The target was the ESX-1 secretion-associated protein EspL from Mycolicibacterium.

Target sequence: MTEQQFPQHPRVTETMDLINHAMALYDRLIEAQNTNSTTATDSTKTVAVTVNHFRWLTGVWIAPGTRTIGAAAFNKRLAEALANANALAQESADAIEAEHTRELDIAQRKVEEMVARYEGAPPSAVSAPVALPTLPTATPAASNDRW

Starting nanobody, numbered sequentially along the chain: QVQLVESGGGSVQAGGSLRLSCAASGNTSNILMMGWFRQAPGKEREGVAALIDIDGKTYYADSVKGRFTVSLDNAKNTVYLQMNSLKPEDTALYYCAAARFFVKYNPLLEAIIKYWGQGTQVTVSA

In silico complex, binder last:
């Protein structure tokens, strides 16, 4: 067994690139959540409200001609739009997380395929992870938790 | 609660045009965004185009930008996809989609879609 200088092996470089990609996906998730906003309307679709990830009101939109309905009707529509925006804000955050989880799973599958190549094992039909089996927005459990 | 029914699919030669329609019925008061997704054989479903109901803003996948146009007829709750300059790689099953909210970082995100249509086939021959 000969001890010698350990040059940078191509697998080390490729592994570091894949790890850095996975870390970048986490950074993108954090940025996507921190810059996300949720917009919802009242049932007449004449008032819309936008809230940020802190549920702070950041925007109001009013359809042309709506201002003639009077203050009481406007206030009711605004309150409805705000309630809808708050209710959907968690679903919006969950959708962003679900998509980034899918991207992370894809990145992990590429690492597994790289490891299989360097170990000489052929890739198997089950070595490639499939997409996440369930998106959170297809199940109302999270929305029930927001009551 | 909401049903989406697509129509207008078919076969066309490359360079041709097709217009897809999607009629929404039921309680659409909660729908903020309508759009189109497609799935080619052996591929994952991908977003094509979306339109925000209240202000008419539109979003497109890069692969279709400039060739496809999404529009909405509010009176009929019908969203359209005008597909021009069609290519063989546009061959896919096209789905109408509707969502209750909009995610700014990716308006074509499948995870936000609440309602799907049955799909209509578009085939583009060389």
């Amino acid at each position: 067994m000969t001890e010698q200088q350990f040059p940078q092996h191509p697998r080390v470089t490729e592994t570091m690139d894949l790890i850095n990609h996975a870390m970048a996906l986490y950074d993108r998730l954090i940025e996507a959540q921190n810059t996300n906003s949720t917009t919802a309307t009242d049932s007449t679709k004449t008032v819309a409200v936008t809230v940020n990830h802190f549920r702070w009101l950041t925007g109001v939109w009013i359809a042309p001609g709506t201002r003639t309905i009077g203050a009481a009707a406007f206030n009711k529509r605004l309150a409805e739009a705000l309630a809808n925006a708050n209710a959907l804000a968690q679903e919006s955050a969950d959708a962003i997380e679900a998509e980034h989880t899918r991207e992370l799973d894809i990145a992990q599958r590429k690492v597994e395929e790289m490891v299989a190549r360097y170990e000489g094992a052929p890739p198997s039909a089950v070595s490639a992870p499939v997409a996440l089996p369930t998106l959170p927005t297809a199940t109302p459990a999270a929305s029930n938790d927001r009551w | 609660q909401v049903q989406l029914v697509e129509s207008g699919g078919g076969s066309v030669q490359a360079g041709g045009s097709l217009r897809l329609s999607c009629a929404a019925s039921g309680n659409t008061s909660n729908i903020l965004m309508m759009g189109w997704f497609r799935q080619a054989p052996g591929k994952e479903r991908e977003g094509v185009a979306a339109l925000i109901d209240i202000d008419g803003k539109t979003y497109y996948a890069d692969s279709v930008k400039g060739r496809f146009t999404v529009s909405l007829d509010n009176a009929k709750n019908t969203v359209y996809l005008q597909m021009n300059s069609l290519k063989p790689e546009d061959t896919a099953l096209y789905y109408c989609a509707a969502a209750r909210f909009f995610v700014k970082y990716n308006p074509l995100l499948e995870a936000i879609i609440k309602y799907w249509g049955q799909g209509t086939q578009v085939t583009v021959s060389a």

All structures and outcomes here were predicted by a model, and none was measured in a binding experiment.

The first design made the substitution I112→L in the binder's CDR3, and predicted affinity decreased relative to the parent (the best design so far, here the starting nanobody). I112 had only grazed A95 on a target helix, yet with leucine the model could not place the binder reliably. So light a contact did not explain the loss, although isoleucine's branching may have helped shape the loop. I112 was kept.

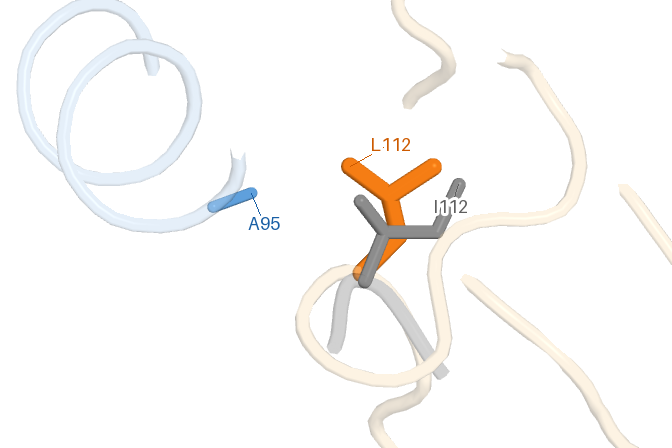
I112→L near target A95, with the old side chain in gray, the new one in orange and target residues in blue. Each close-up shows one of several predicted models, with close polar atoms joined by dashes; the description keeps to bonds found in a majority of the models.

S29→K, in CDR1, was predicted to be harmful and was dropped. The serine had rested against S43 in a target loop, and the lysine design had no dependable binding geometry. Target K45 lay nearby, held by a salt bridge to binder D53 and by backbone hydrogen bonds from T28 and I31, so a long, positively charged side chain may have been a poor neighbor.

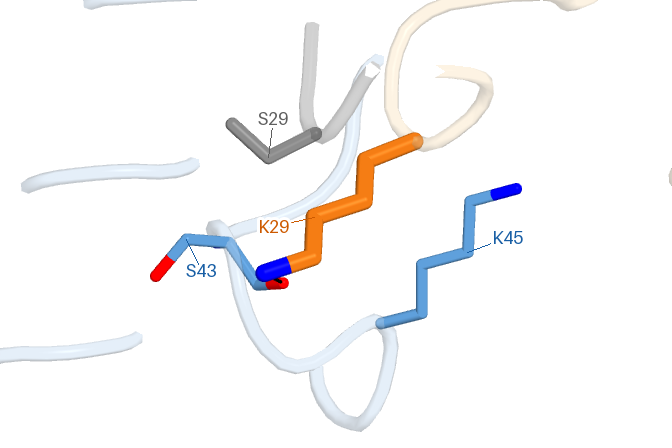
S29→K with target S43 and K45.

With F101→N in CDR3, predicted binding was weaker. The phenylalanine had lain across L88, E91 and S92 on a target helix, whereas the asparagine design could not be docked with confidence. A small polar amide was probably a poor cover for the hydrophobic surface around L88. The parent was unchanged.

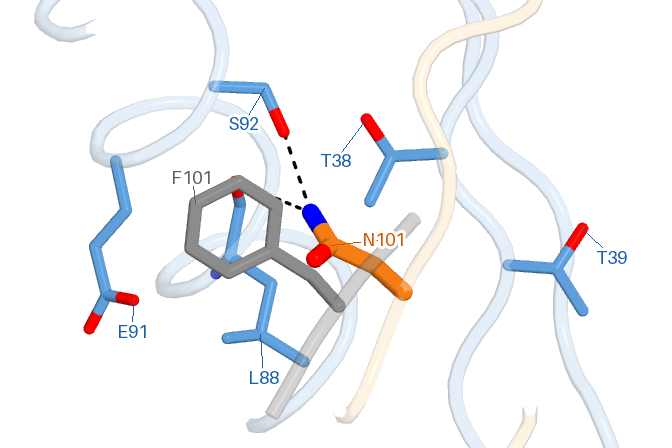
F101→N with target T38, T39, L88, E91 and S92.

V103→S, also in CDR3, outperformed the parent in silico. The valine had made a nonpolar contact with target I96; the serine instead hydrogen-bonded to N36 in a target loop. Its neighbors also engaged: binder F101 reached target T38, F102 formed a backbone-to-backbone hydrogen bond with target T39, and the K104 backbone bonded to N36. A small hydroxyl side chain apparently let CDR3 settle along this loop and the strand that follows it. This design became the parent.

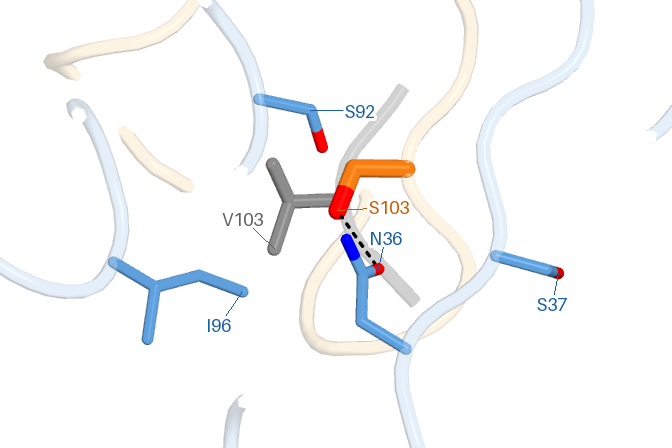
V103→S with target N36, S37, S92 and I96.

Predicted affinity decreased with Y105→R in CDR3. The tyrosine had fitted against target A32, N36 and I96, with its backbone hydrogen-bonded to N36. Arginine kept the A32 contact and bonded to T35, but gave up the rest, and binder K104 lost its backbone bonds to target N36 and S37. A salt bridge appeared between framework E44 and target R102 without making up the difference. A broad ring seemed to fill this space between helices better than a flexible, charged chain, and Y105 stayed.

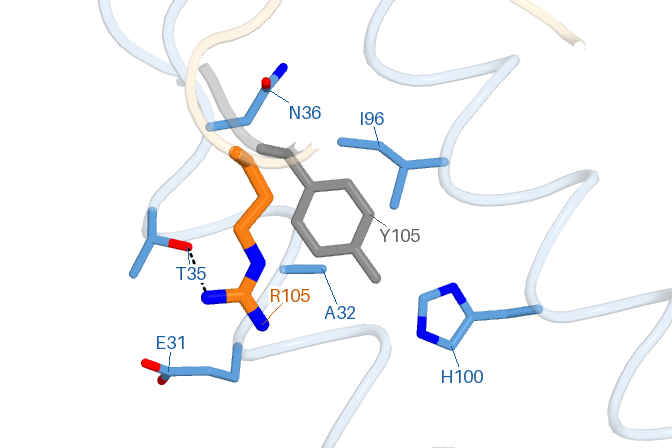
Y105→R with target E31, A32, T35, N36, I96 and H100.

The design carrying S103→K underperformed the parent by a wide margin in silico. Serine had supplied a hydrogen bond to target N36, and lysine left the binder's position unresolved. The site had accommodated the compact valine and serine, so lysine's length, its charge or both were the likely problem. S103 was retained.

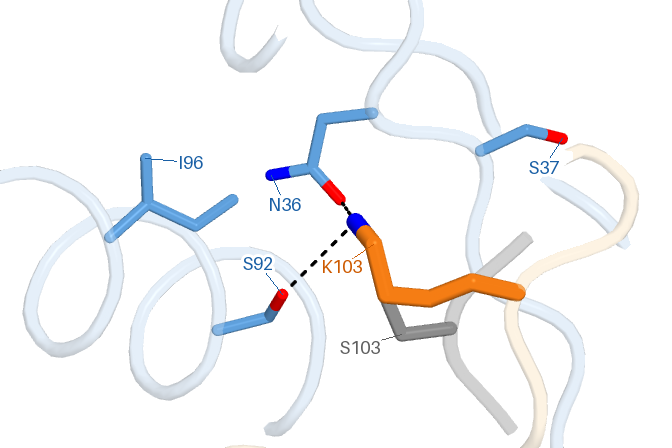
S103→K with target N36, S37, S92 and I96.

L108→P, further along CDR3, was predicted to be very harmful and was discarded. The leucine had no persistent contact with the target, but the proline design yielded no trustworthy complex. Interface contacts could not account for this, which suggested an effect on the conformation of the loop itself.

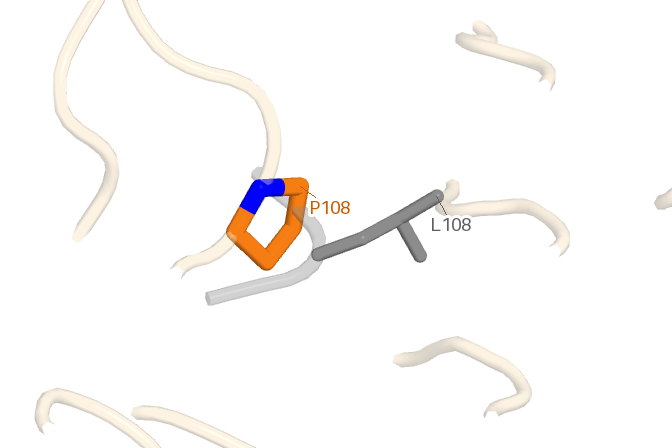
L108→P, with no target residue close enough to be drawn.

Predicted binding was also much weaker with L108→T, which likewise left the docking uncertain. Threonine lacks proline's backbone ring, so that constraint could not be the common cause. More plausibly, leucine's hydrophobic bulk supported CDR3 from within the nanobody, positioning the residues that did meet the target. The parent kept L108.

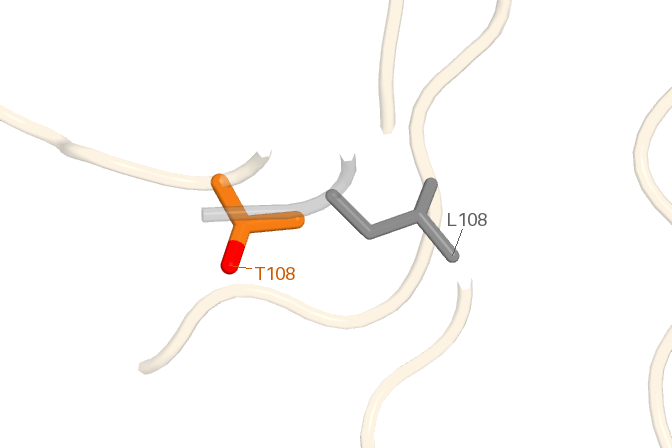
L108→T, with no target residue near enough to appear.

R100→P in CDR3 decreased predicted affinity. The arginine had done double duty on the target helix, leaning on L88 and forming a salt bridge with E91. Proline only brushed L88 and could not pair with the glutamate. Binder Y105 gained a contact with target H100, but the lost charge pair and reach probably mattered more. The substitution was not carried forward.

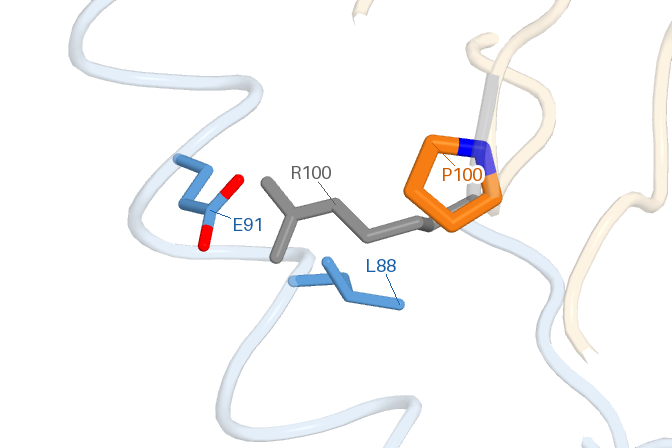
R100→P with target L88 and E91.

Made together, R100→L and F101→W were predicted to be strongly harmful. In the parent, R100 had contacted target L88 and paired with E91, while F101 had touched T38, L88, E91 and S92; the new design had no reliable placement. Leucine could not form the salt bridge, and tryptophan may have been too large for the space between strand and helix, but the effects could not be separated. Both were dropped.

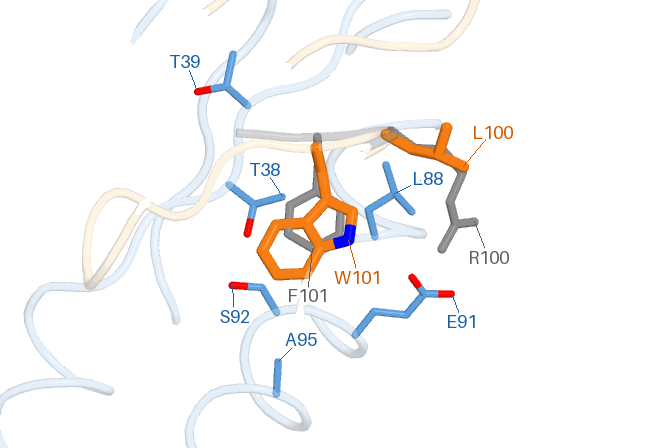
R100→L and F101→W with target T38, T39, L88, E91, S92 and A95.

With K104→S in CDR3, predicted affinity increased. The lysine had bonded to target N36 and S37 through its backbone alone. Serine preserved those bonds and added hydrogen bonds to both the backbone and the side chain of S37, suggesting that a short hydroxyl could reach partners that a long amine could not. The binder also shifted on the target: E44 formed a salt bridge with target R102, Y105 met target H100, and L109 met target I96. This design became the new parent.

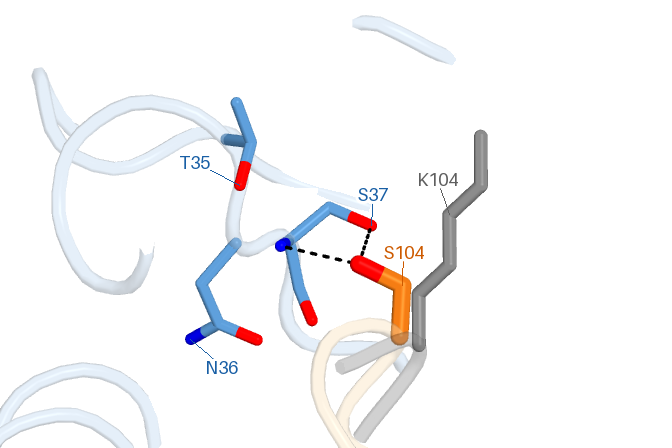
K104→S with target T35, N36 and S37.

The paired substitutions F101→L and F102→W were predicted to be helpful, and both were carried forward. L101 kept the contacts with target T38 and L88 while releasing E91 and S92. W102 kept the backbone-to-backbone bond with target T39 but lacked the phenylalanine's packing against that residue, and the binder shifted again. The local contacts thus did not explain the gain, and neither substitution could be credited alone. The result did indicate that an aromatic ring was dispensable at position 101, where a hydrophobic leucine could serve.

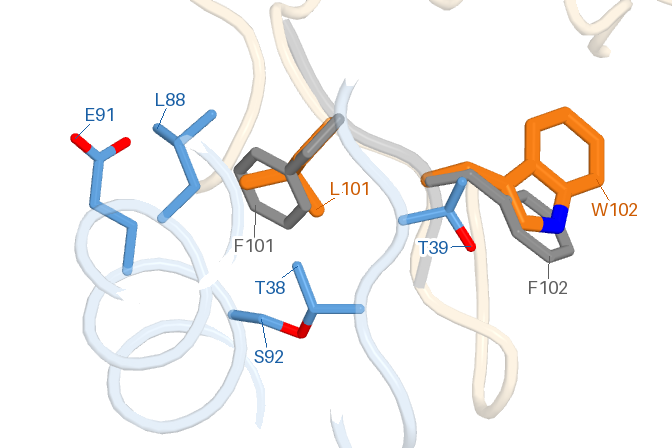
F101→L and F102→W with target T38, T39, L88, E91 and S92.

W102→L underperformed this parent in silico. The backbone bond to target T39 survived, as it had with either aromatic residue, but binder L109 lost its contact with target I96. The unchanged local contact offered no explanation; the large ring may have helped hold CDR3 in a shape that brought L109 against the helix. W102 remained.

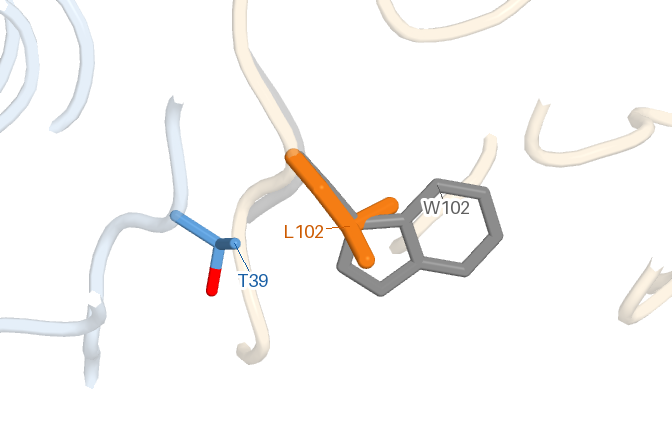
W102→L with target T39.

In CDR1, combining T28→P with L32→F made predicted binding much weaker. P28 still formed the backbone hydrogen bond to target K45. L32 had lain along target T39, A40 and T41, whereas phenylalanine touched T39 and T41 but missed A40; binder W102 also came to rest on T39. These modest changes hardly accounted for so large a drop. Proline may have strained CDR1, or the ring may have fitted the strand poorly, and neither was tested alone. The parent stood.

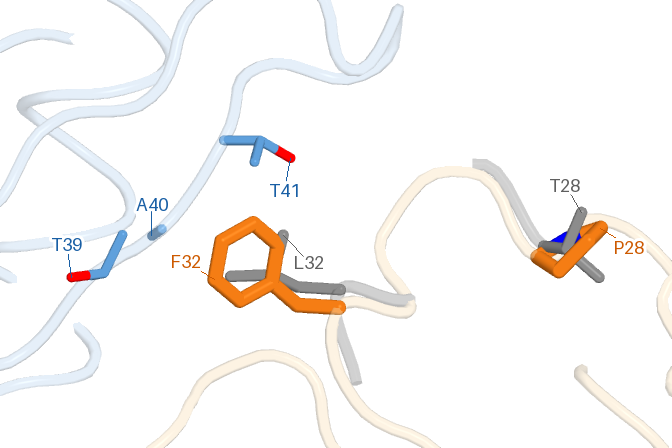
T28→P and L32→F with target T39, A40 and T41.

Predicted affinity decreased when S103→T and I112→V were combined in CDR3. T103 kept the hydrogen bond to target N36 and added one to S92. V112 sat against target A95, where isoleucine had only skimmed E91, S92 and A95, and binder W102 gained a contact with T39. However, S104 lost its backbone bond to N36, and Y105 no longer nestled against that residue. The weakened hold on the target loop may have outweighed the gains, though either substitution could have caused it. Neither was kept.

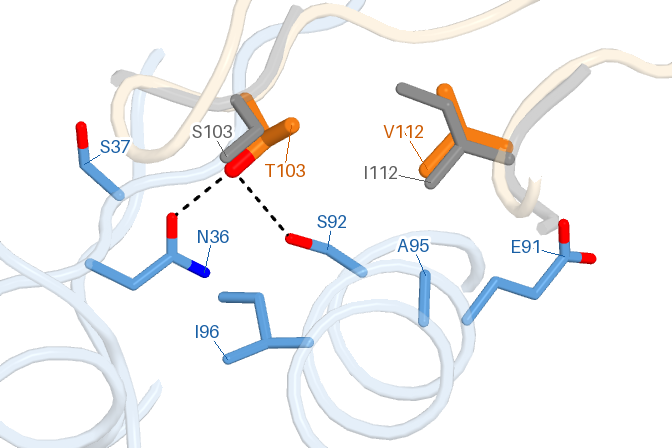
S103→T and I112→V with target N36, S37, E91, S92, A95 and I96.

The best design overall carried F101→L, F102→W, V103→S and K104→S. It far outperformed the starting nanobody in silico, and its interface was modelled with confidence.

Final sequence: QVQLVESGGGSVQAGGSLRLSCAASGNTSNILMMGWFRQAPGKEREGVAALIDIDGKTYYADSVKGRFTVSLDNAKNTVYLQMNSLKPEDTALYYCAAARLWSSYNPLLEAIIKYWGQGTQVTVSA

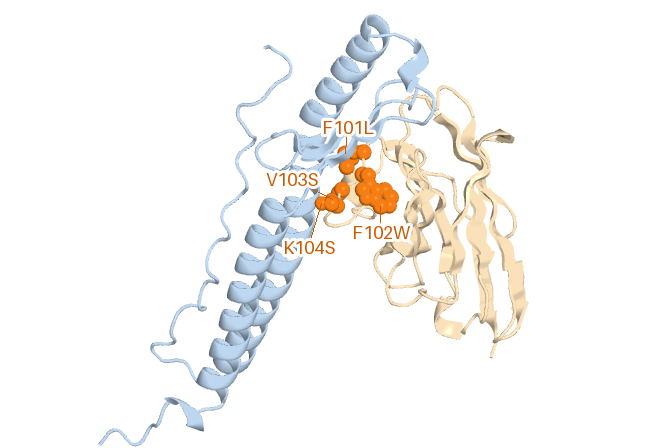
The whole final complex, with the target in pale blue, the binder in pale orange and the side chains that differ from the start as orange spheres.

The predictions favored a binder whose CDR3 followed the target from N36 to T39, with small hydroxyl side chains at 103 and 104 bonding to N36 and S37, and the backbone of 102 bonding to T39. Around that polar stretch, they favored arginine at 100 for target E91, a hydrophobic residue such as leucine at 101 for T38 and L88, tryptophan over leucine at 102, and tyrosine at 105 against A32, N36, I96 and H100. Binder L109 and A111 covered the helix around A95, L32 and I54 met the target strands, and framework E44 paired with target R102. Target K45 was held by binder D53 and the CDR1 backbone. These supporting contacts were mostly not tested individually.

The predictions disfavored lysine at binder positions 29, 103 and 104, arginine at 105, asparagine at 101 and proline at 100. They also argued for preserving L108 and I112 despite their minimal contact with the target, and against accepting new contacts at the expense of the hold on target N36 and S37.